Substitutions in a Minibinder Against Bacterial Thioredoxin

The target is bacterial thioredoxin: MPVLVDAWAAWCGPCKMIAPVIDELAAEMAGRVRVAKLNVDENPMTASRYNLRSIPTLLLFKGGREADRIVGVHPKSEISRRLEQLIA

The starting design is a minibinder of 94 residues: SKEEMKKILEEFIKELKNPKLTLKEFKKLMTRIKFSVGNYLQENPGKDKKLDKIFEKIIDKIEKEGFKANEEDLKKIKEEFIKYLKELIKALEQ

Predicted structure:
Amino acid sequence: MPVLVDAWAAWCGPCKMIAPVIDELAAEMAGRVRVAKLNVDENPMTASRYNLRSIPTLLLFKGGREADRIVGVHPKSEISRRLEQLIA
Amino acid sequence: SKEEMKKILEEFIKELKNPKLTLKEFKKLMTRIKFSVGNYLQENPGKDKKLDKIFEKIIDKIEKEGFKANEEDLKKIKEEFIKYLKELIKALEQ
Repeated sequence: MPVLVDAWAAWCGPCKMIAPVIDELAAEMAGRVRVAKLNVDENPMTASRYNLRSIPTLLLFKGGREADRIVGVHPKSEISRRLEQLIA
Repeated sequence: SKEEMKKILEEFIKELKNPKLTLKEFKKLMTRIKFSVGNYLQENPGKDKKLDKIFEKIIDKIEKEGFKANEEDLKKIKEEFIKYLKELIKALEQ
């Protein structure tokens, strides 16, 4: 099952703007995609391990490996399309 | 914007100058600086190569030195990052 990881921080305004979109996708794609969140303030070493340098960033995993990433704010339709490609 | 980034950097300098700043708070501040600088680079790629080099240097120093700081190094490392942030502010003003 693919995993979407939402890398965010409390001080990041654009991260807060996409949070409802990510929540919508989590509900709509339940059972087909797992959604997780990574607070980069609380997890700086994990953020470094994934080479995260900007937020928001969405990490897309399949089979335990990073298959794609979406950097910055994007429309729900674009995020959904990339998730559907990963499921296929 | 350059003005918003300058204001953010000035607030970071104020936080670094706080003599009560703990090591844990310092490392969290390093994350905030890293992603603030990284977000600026993402939004403004290649527009000013000198500025980009200063941004990249700061991110590198955070990962190699800032996150690995200990209590013995804290005062010295705070002073170093204050200098780097002032250099960045100066570059943004140009």

The site lies largely on target loops, taking in W11, V40 to E42 and L52 to I55, along with helical P44, M45, A47 and S48 and the strand residue V71. It offers nonpolar surfaces, charged side chains and exposed backbone, which the binder meets with its helices 2 and 3.

No experiment stands behind the structures or binding outcomes here; all are computed predictions. Each mutant is made from and compared with the parent sequence, the best binder so far, and its substitutions carry forward only if it replaces that parent.

1. Problem: Does R32->A + G38->W + N39->Q weaken or strengthen predicted binding? Solution: It weakens it greatly, leaving no reliable pose. In the parent's helix 2, R32 rests against target W11, G38 grazes target R53 and S54, and N39 hydrogen-bonds to the backbone of target I55. Tryptophan may not fit where glycine sits, but its effect cannot be separated from the others.

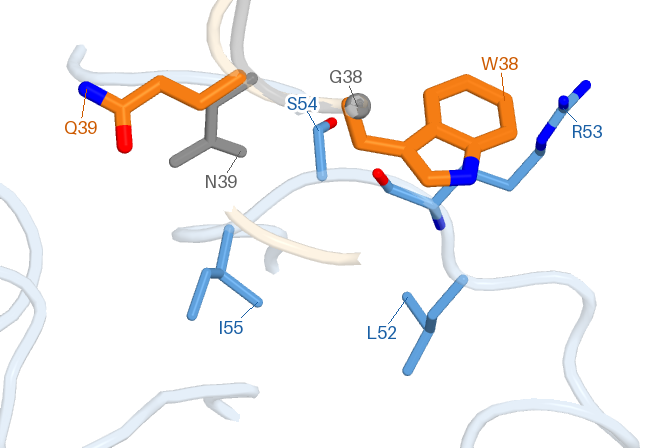
N39->Q and G38->W are laid onto the parent's pose near target L52, R53, S54 and I55, with old side chains gray, new ones orange and target residues blue. Each close-up shows one of several predicted models, with close polar atoms joined by dashes; the text goes by what most predictions agree on, which may be fewer bonds.

2. Problem: What happens to affinity when K28->Y + G38->I + E56->D is introduced? Solution: Predicted affinity falls sharply, and the binder's placement becomes uncertain. Parent K28 and E56 form salt bridges with target E42 and R53, respectively. Tyrosine removes a charge, aspartate shortens the reach from helix 3, and isoleucine adds bulk, so any could contribute.

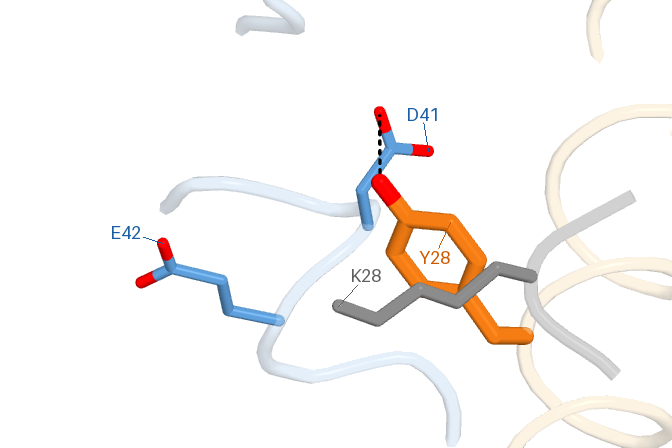
K28->Y is shown with target D41 and E42.

3. Problem: Does F35->W + E56->K + E63->D enhance affinity over the parent sequence? Solution: No, predicted affinity is greatly diminished, with no dependable pose. Parent F35 nestles among target W11, V40, A47 and L52 to I55, while E63 skims target S48. Tryptophan may overfill that hollow, and lysine at binder position 56 could repel target R53.

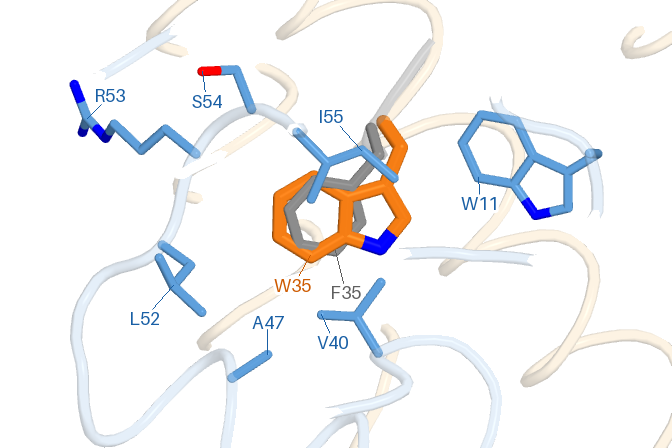
F35->W is shown among target W11, V40, A47 and L52 to I55.

4. Problem: Does K34->Y + N39->Y weaken or strengthen binding? Solution: Modelled binding weakens severely, and no clear docking emerges. Parent K34 and N39 hydrogen-bond to the target backbone at L52 and I55, respectively. Such bonds need precise geometry, which a rigid tyrosine probably cannot reproduce from the same position.

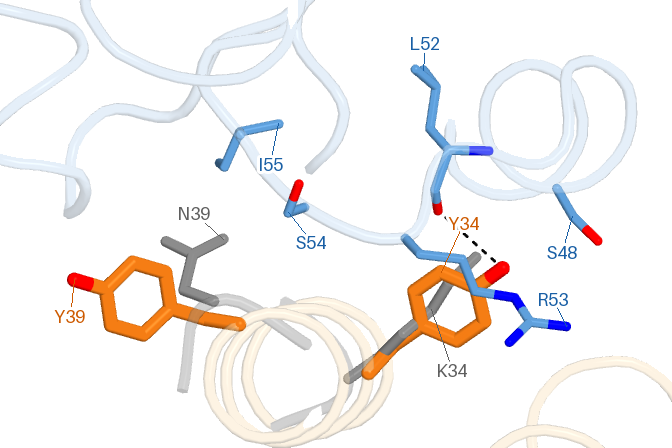
K34->Y and N39->Y appear beside target S48 and L52 to I55.

5. Problem: What happens to affinity with F35->L + I59->W? Solution: Computed affinity drops steeply, and the new contacts cannot be trusted. Leucine removes the binder's aromatic ring beside target W11 and V40, while tryptophan replaces a compact helix 3 residue lying against target R53. Looser packing at the first position and crowding at the second are both plausible.

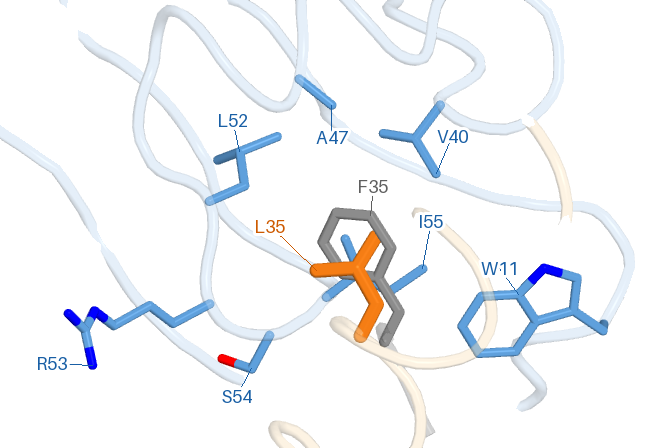
F35->L is drawn with target W11, V40, A47 and L52 to I55.

6. Problem: Does the F35->H + E63->V mutant show enhanced affinity? Solution: No, expected affinity is much diminished, without a convincing pose. Histidine is smaller and more polar than binder F35, and may suit target W11, V40 and I55 poorly. Valine also removes the binder's carboxylate near target S48.

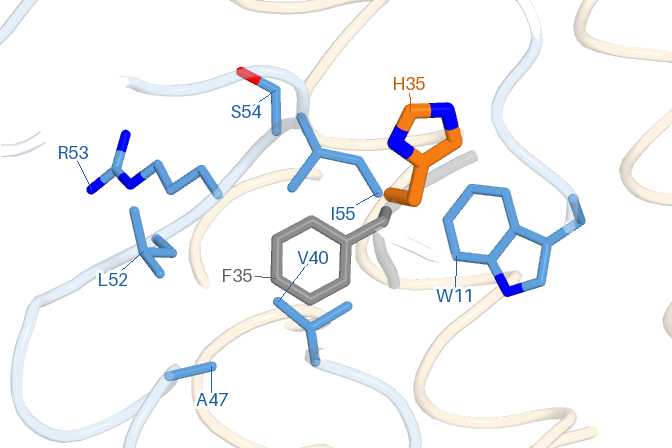
F35->H appears among target W11, V40, A47 and L52 to I55.

7. Problem: Does K28->R + R32->T + I59->V weaken or strengthen binding? Solution: Predicted binding weakens greatly, and the complex is unresolved. The parent residues meet target E42, W11 and R53, respectively. Arginine keeps lysine's charge, but threonine and valine shorten their side chains, perhaps leaving too little surface against the target.

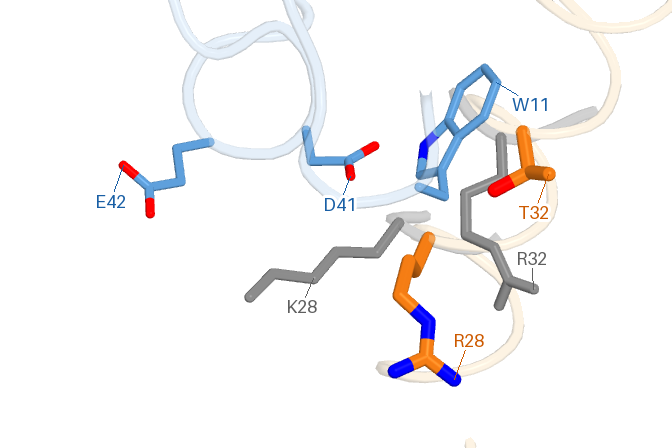
K28->R and R32->T are shown with target W11, D41 and E42.

8. Problem: What happens to affinity when N39->I + F67->H enters the binder? Solution: Predicted affinity falls. Binder I39 still touches target S54, but lacks the amide that bonds to the backbone of target I55. In helix 3, H67 keeps the contact with target P44, while elsewhere binder K28 loses its salt bridge to target E42. The missing polar links may explain the decline.

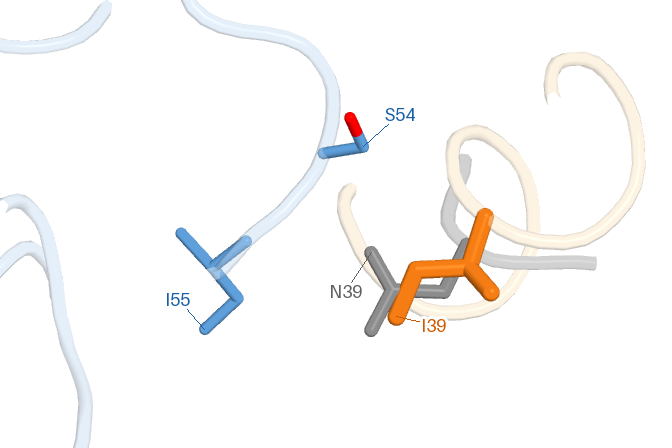
N39->I is drawn beside target S54 and I55.

9. Problem: Does F35->L + I59->Q + E63->K enhance affinity over the parent sequence? Solution: No, computed affinity is far lower, and the binder cannot be placed reliably. The mutant gives up the ring facing target W11, makes the contact with target R53 polar and reverses a charge near target S48. Any of these could be responsible.

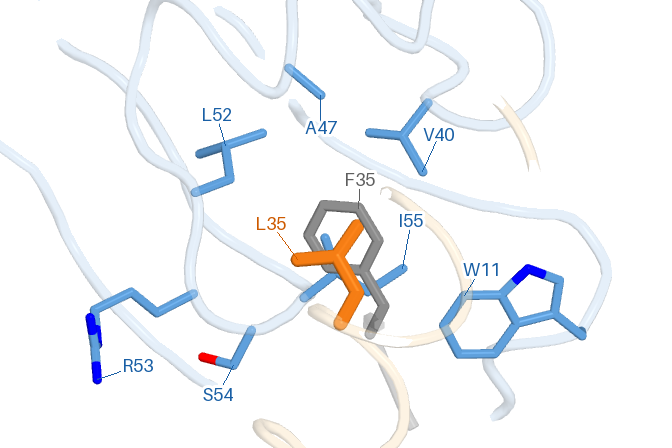
F35->L is shown with target W11, V40, A47 and L52 to I55.

10. Problem: Does S36->T + D73->N weaken or strengthen binding? Solution: It strengthens predicted binding. Binder T36 in helix 2 adds a methyl group but, like serine, only brushes target W11. Position 73 in helix 4 loses its charge and has no lasting target contact before or after. The contacts do not explain the gain. This mutant becomes the parent sequence.

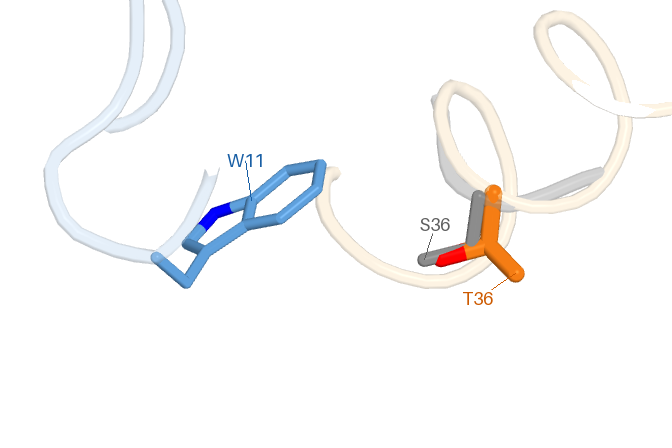
S36->T appears beside target W11.

11. Problem: What happens to affinity with F35->Y + N39->L? Solution: Modelled affinity plunges, and no trustworthy pose remains. Tyrosine adds a hydroxyl to the ring lying among target W11, V40 and L52 to I55, where burying it could be costly. Leucine resembles asparagine in size, but its side chain cannot bond to the backbone of target I55.

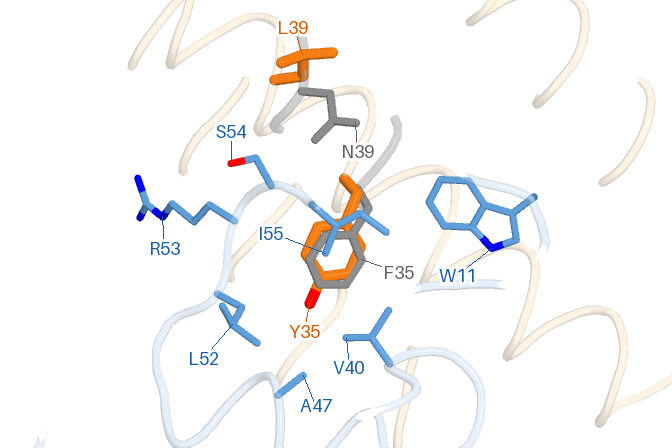
F35->Y and N39->L are drawn with target W11, V40, A47 and L52 to I55.

12. Problem: Does the D48->N + F55->Y mutant show enhanced affinity? Solution: Yes, predicted affinity is enhanced. In helix 3, binder F55 has no persistent target contact, whereas Y55, with its added hydroxyl, hydrogen-bonds to the backbone of target R53. Binder K34 also gains a bond to target S48. These bonds plausibly help, although the binder's loop substitution D48->N, which makes no stable target contact, may also matter. Both substitutions carry forward.

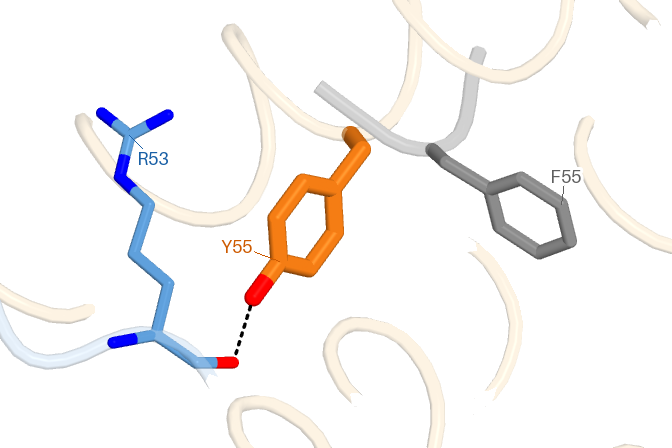
F55->Y is shown beside target R53.

13. Problem: Does K28->H + R32->F + Q42->W weaken or strengthen binding? Solution: Expected binding weakens greatly, with the pose left in doubt. In this parent, K28 grazes target D41, R32 leans on target W11, and Q42 meets target S54 and V71. Rigid rings may follow this surface less well than the flexible side chains they replace along helix 2.

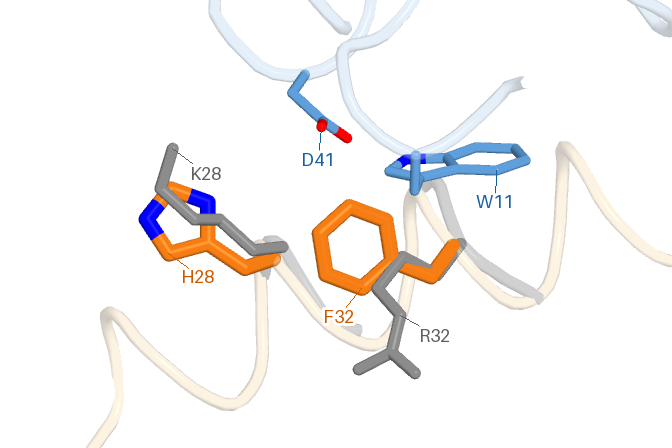
R32->F and K28->H are laid onto the parent's pose beside target W11 and D41.

14. Problem: What happens to affinity when T36->L + N39->S is introduced? Solution: Computed affinity falls sharply. Binder L36 now rests against target W11, but the shorter S39 only skims target R53, S54 and I55, losing the backbone hydrogen bond. The added nonpolar contact apparently fails to offset that loss, or may itself be unfavorable.

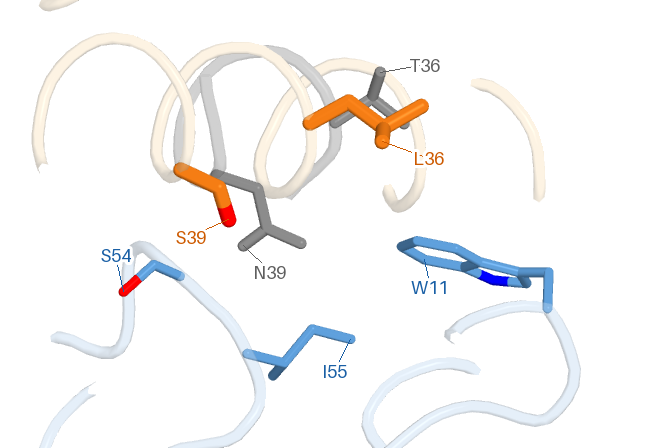
N39->S and T36->L appear with target W11, S54 and I55.

15. Problem: Does S1->G + I59->V + K83->G enhance affinity over the parent sequence? Solution: Yes, modelled affinity is enhanced. Binder V59 lies against target R53 just as the larger isoleucine does. Positions 1, at the binder's tip, and 83, in helix 4, have no regular target contact either way, so the contacts leave the gain unexplained. Valine's tolerance here suggests that the other substitutions hurt mutant 7, though the parents differ. All three carry forward.

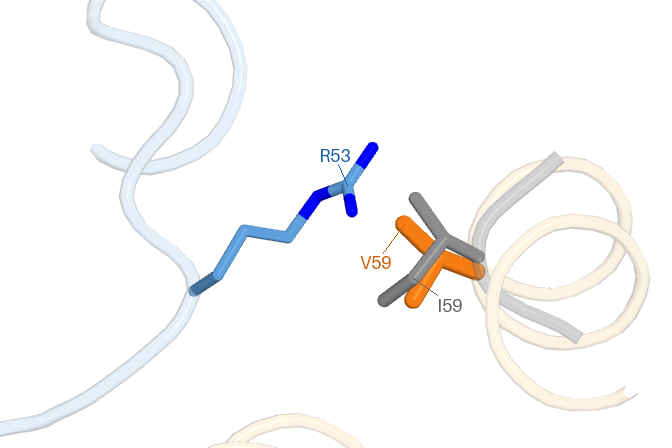
I59->V is drawn beside target R53.

16. Problem: Does F35->L + E63->D weaken or strengthen binding? Solution: Predicted binding weakens greatly. Binder L35 keeps phenylalanine's neighbors, and D63 keeps a hydrogen bond to target S48 but loses its packing there. Binder T31 trades target D41 for P44, binder F67 gains target S48, and binder K34 loses its bond to the backbone of target L52. The smaller side chains may shift the interface, so touching the same residues need not mean fitting equally well.

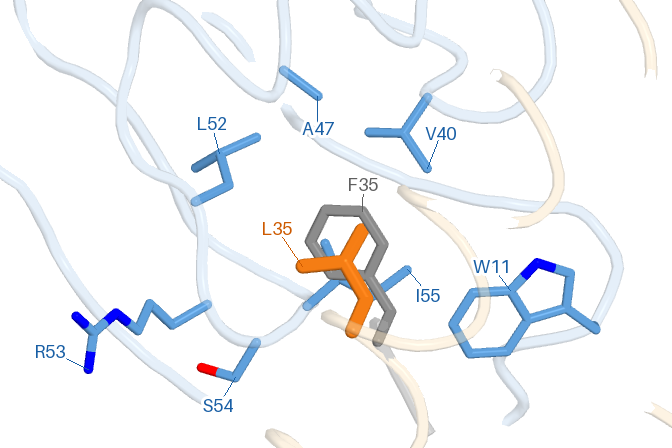
F35->L appears among target W11, V40, A47 and L52 to I55.

17. Problem: What happens to affinity with E63->V + F67->L? Solution: Expected affinity falls. Parent E63 presses against and hydrogen-bonds to target S48, whereas valine merely brushes target M45 and S48. Binder L67 retains the contacts with target P44 and M45. The lost bond is a plausible cause, though losing the aromatic ring could also count.

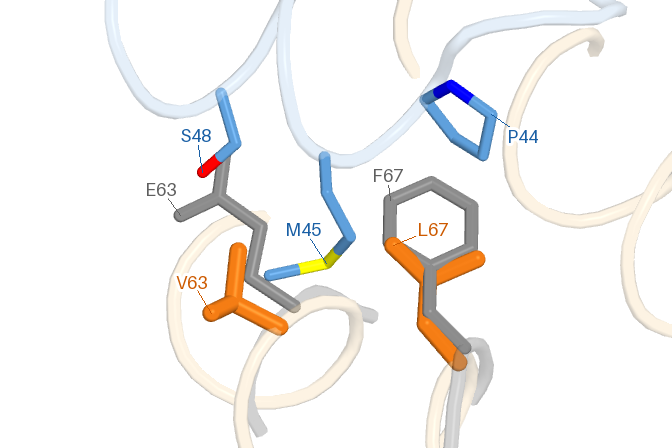
F67->L and E63->V are shown with target P44, M45 and S48.

18. Problem: Does the R32->W + G38->D + V59->Q mutant show enhanced affinity? Solution: No, predicted affinity is greatly diminished, and no credible pose is found. Parent R32 contacts target W11, V59 contacts target R53, and G38 grazes target R53 and S54. Aspartate might attract that arginine, but like tryptophan and isoleucine at binder position 38, it may lack room. The other substitutions could equally be at fault.

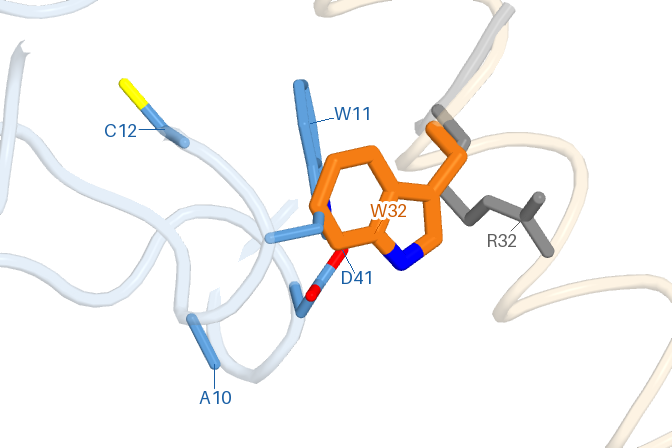
R32->W is laid onto the parent's pose near target A10, W11, C12 and D41.

19. Problem: Does Q42->D + I62->M + F67->W weaken or strengthen binding? Solution: Computed binding weakens greatly. Binder position 42 leaves target V71, forming a salt bridge with target R53 and a hydrogen bond and packing with target S54. Binder W67 still meets target P44 and M45, and position 62 in helix 3 stays out of steady contact. Target R53 gains binder L41 but loses its backbone bond to binder Y55 and its packing with binder V59, suggesting that the new interactions displace more useful ones.

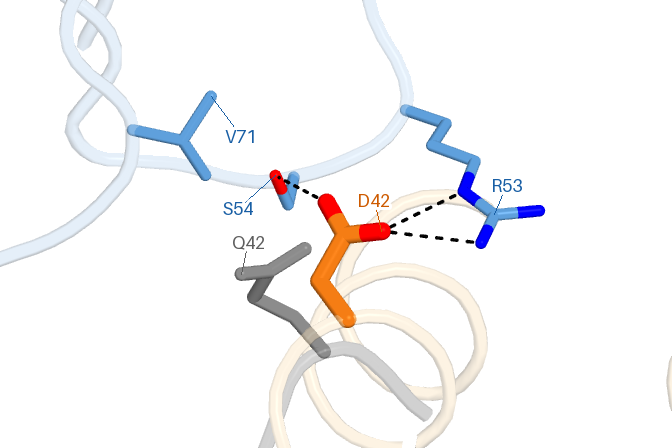
Q42->D is drawn with target R53, S54 and V71.

The best design overall is mutant 15, which is predicted to bind far better than the start and carries S1->G + S36->T + D48->N + F55->Y + I59->V + D73->N + K83->G.

Its sequence is: GKEEMKKILEEFIKELKNPKLTLKEFKKLMTRIKFTVGNYLQENPGKNKKLDKIYEKIVDKIEKEGFKANEENLKKIKEEFIGYLKELIKALEQ

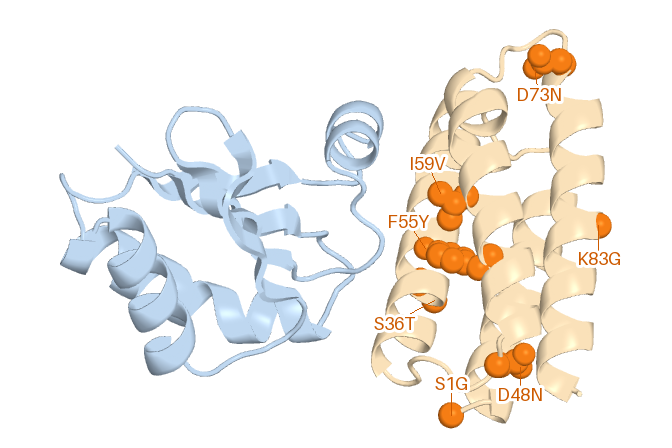
The final complex shows the target in pale blue and the binder in pale orange, with side chains that differ from the start as orange spheres.

For this target, the predictions favor a phenylalanine at binder position 35, seated among target W11, V40 and L52 to I55. Around it they favor polar side chains that reach the target's backbone: binder K34 to target L52, N39 to target I55 and Y55 to target R53. Helix 3 also supplies a compact nonpolar V59 against target R53, a long acidic E63 bonded to target S48 and an aromatic F67 over target P44 and M45. Along helix 2, positive K28 pairs with target E42, small T31 meets target V40 and D41, and flexible R32 and Q42 lie against target W11 and V71, respectively.

The predictions disfavor mutants that replace binder F35, N39 or R32, add a side chain at G38, shorten E63, or gain a salt bridge to target R53 at the expense of its existing contacts. Because every mutant combines substitutions, these preferences for single positions remain inferences.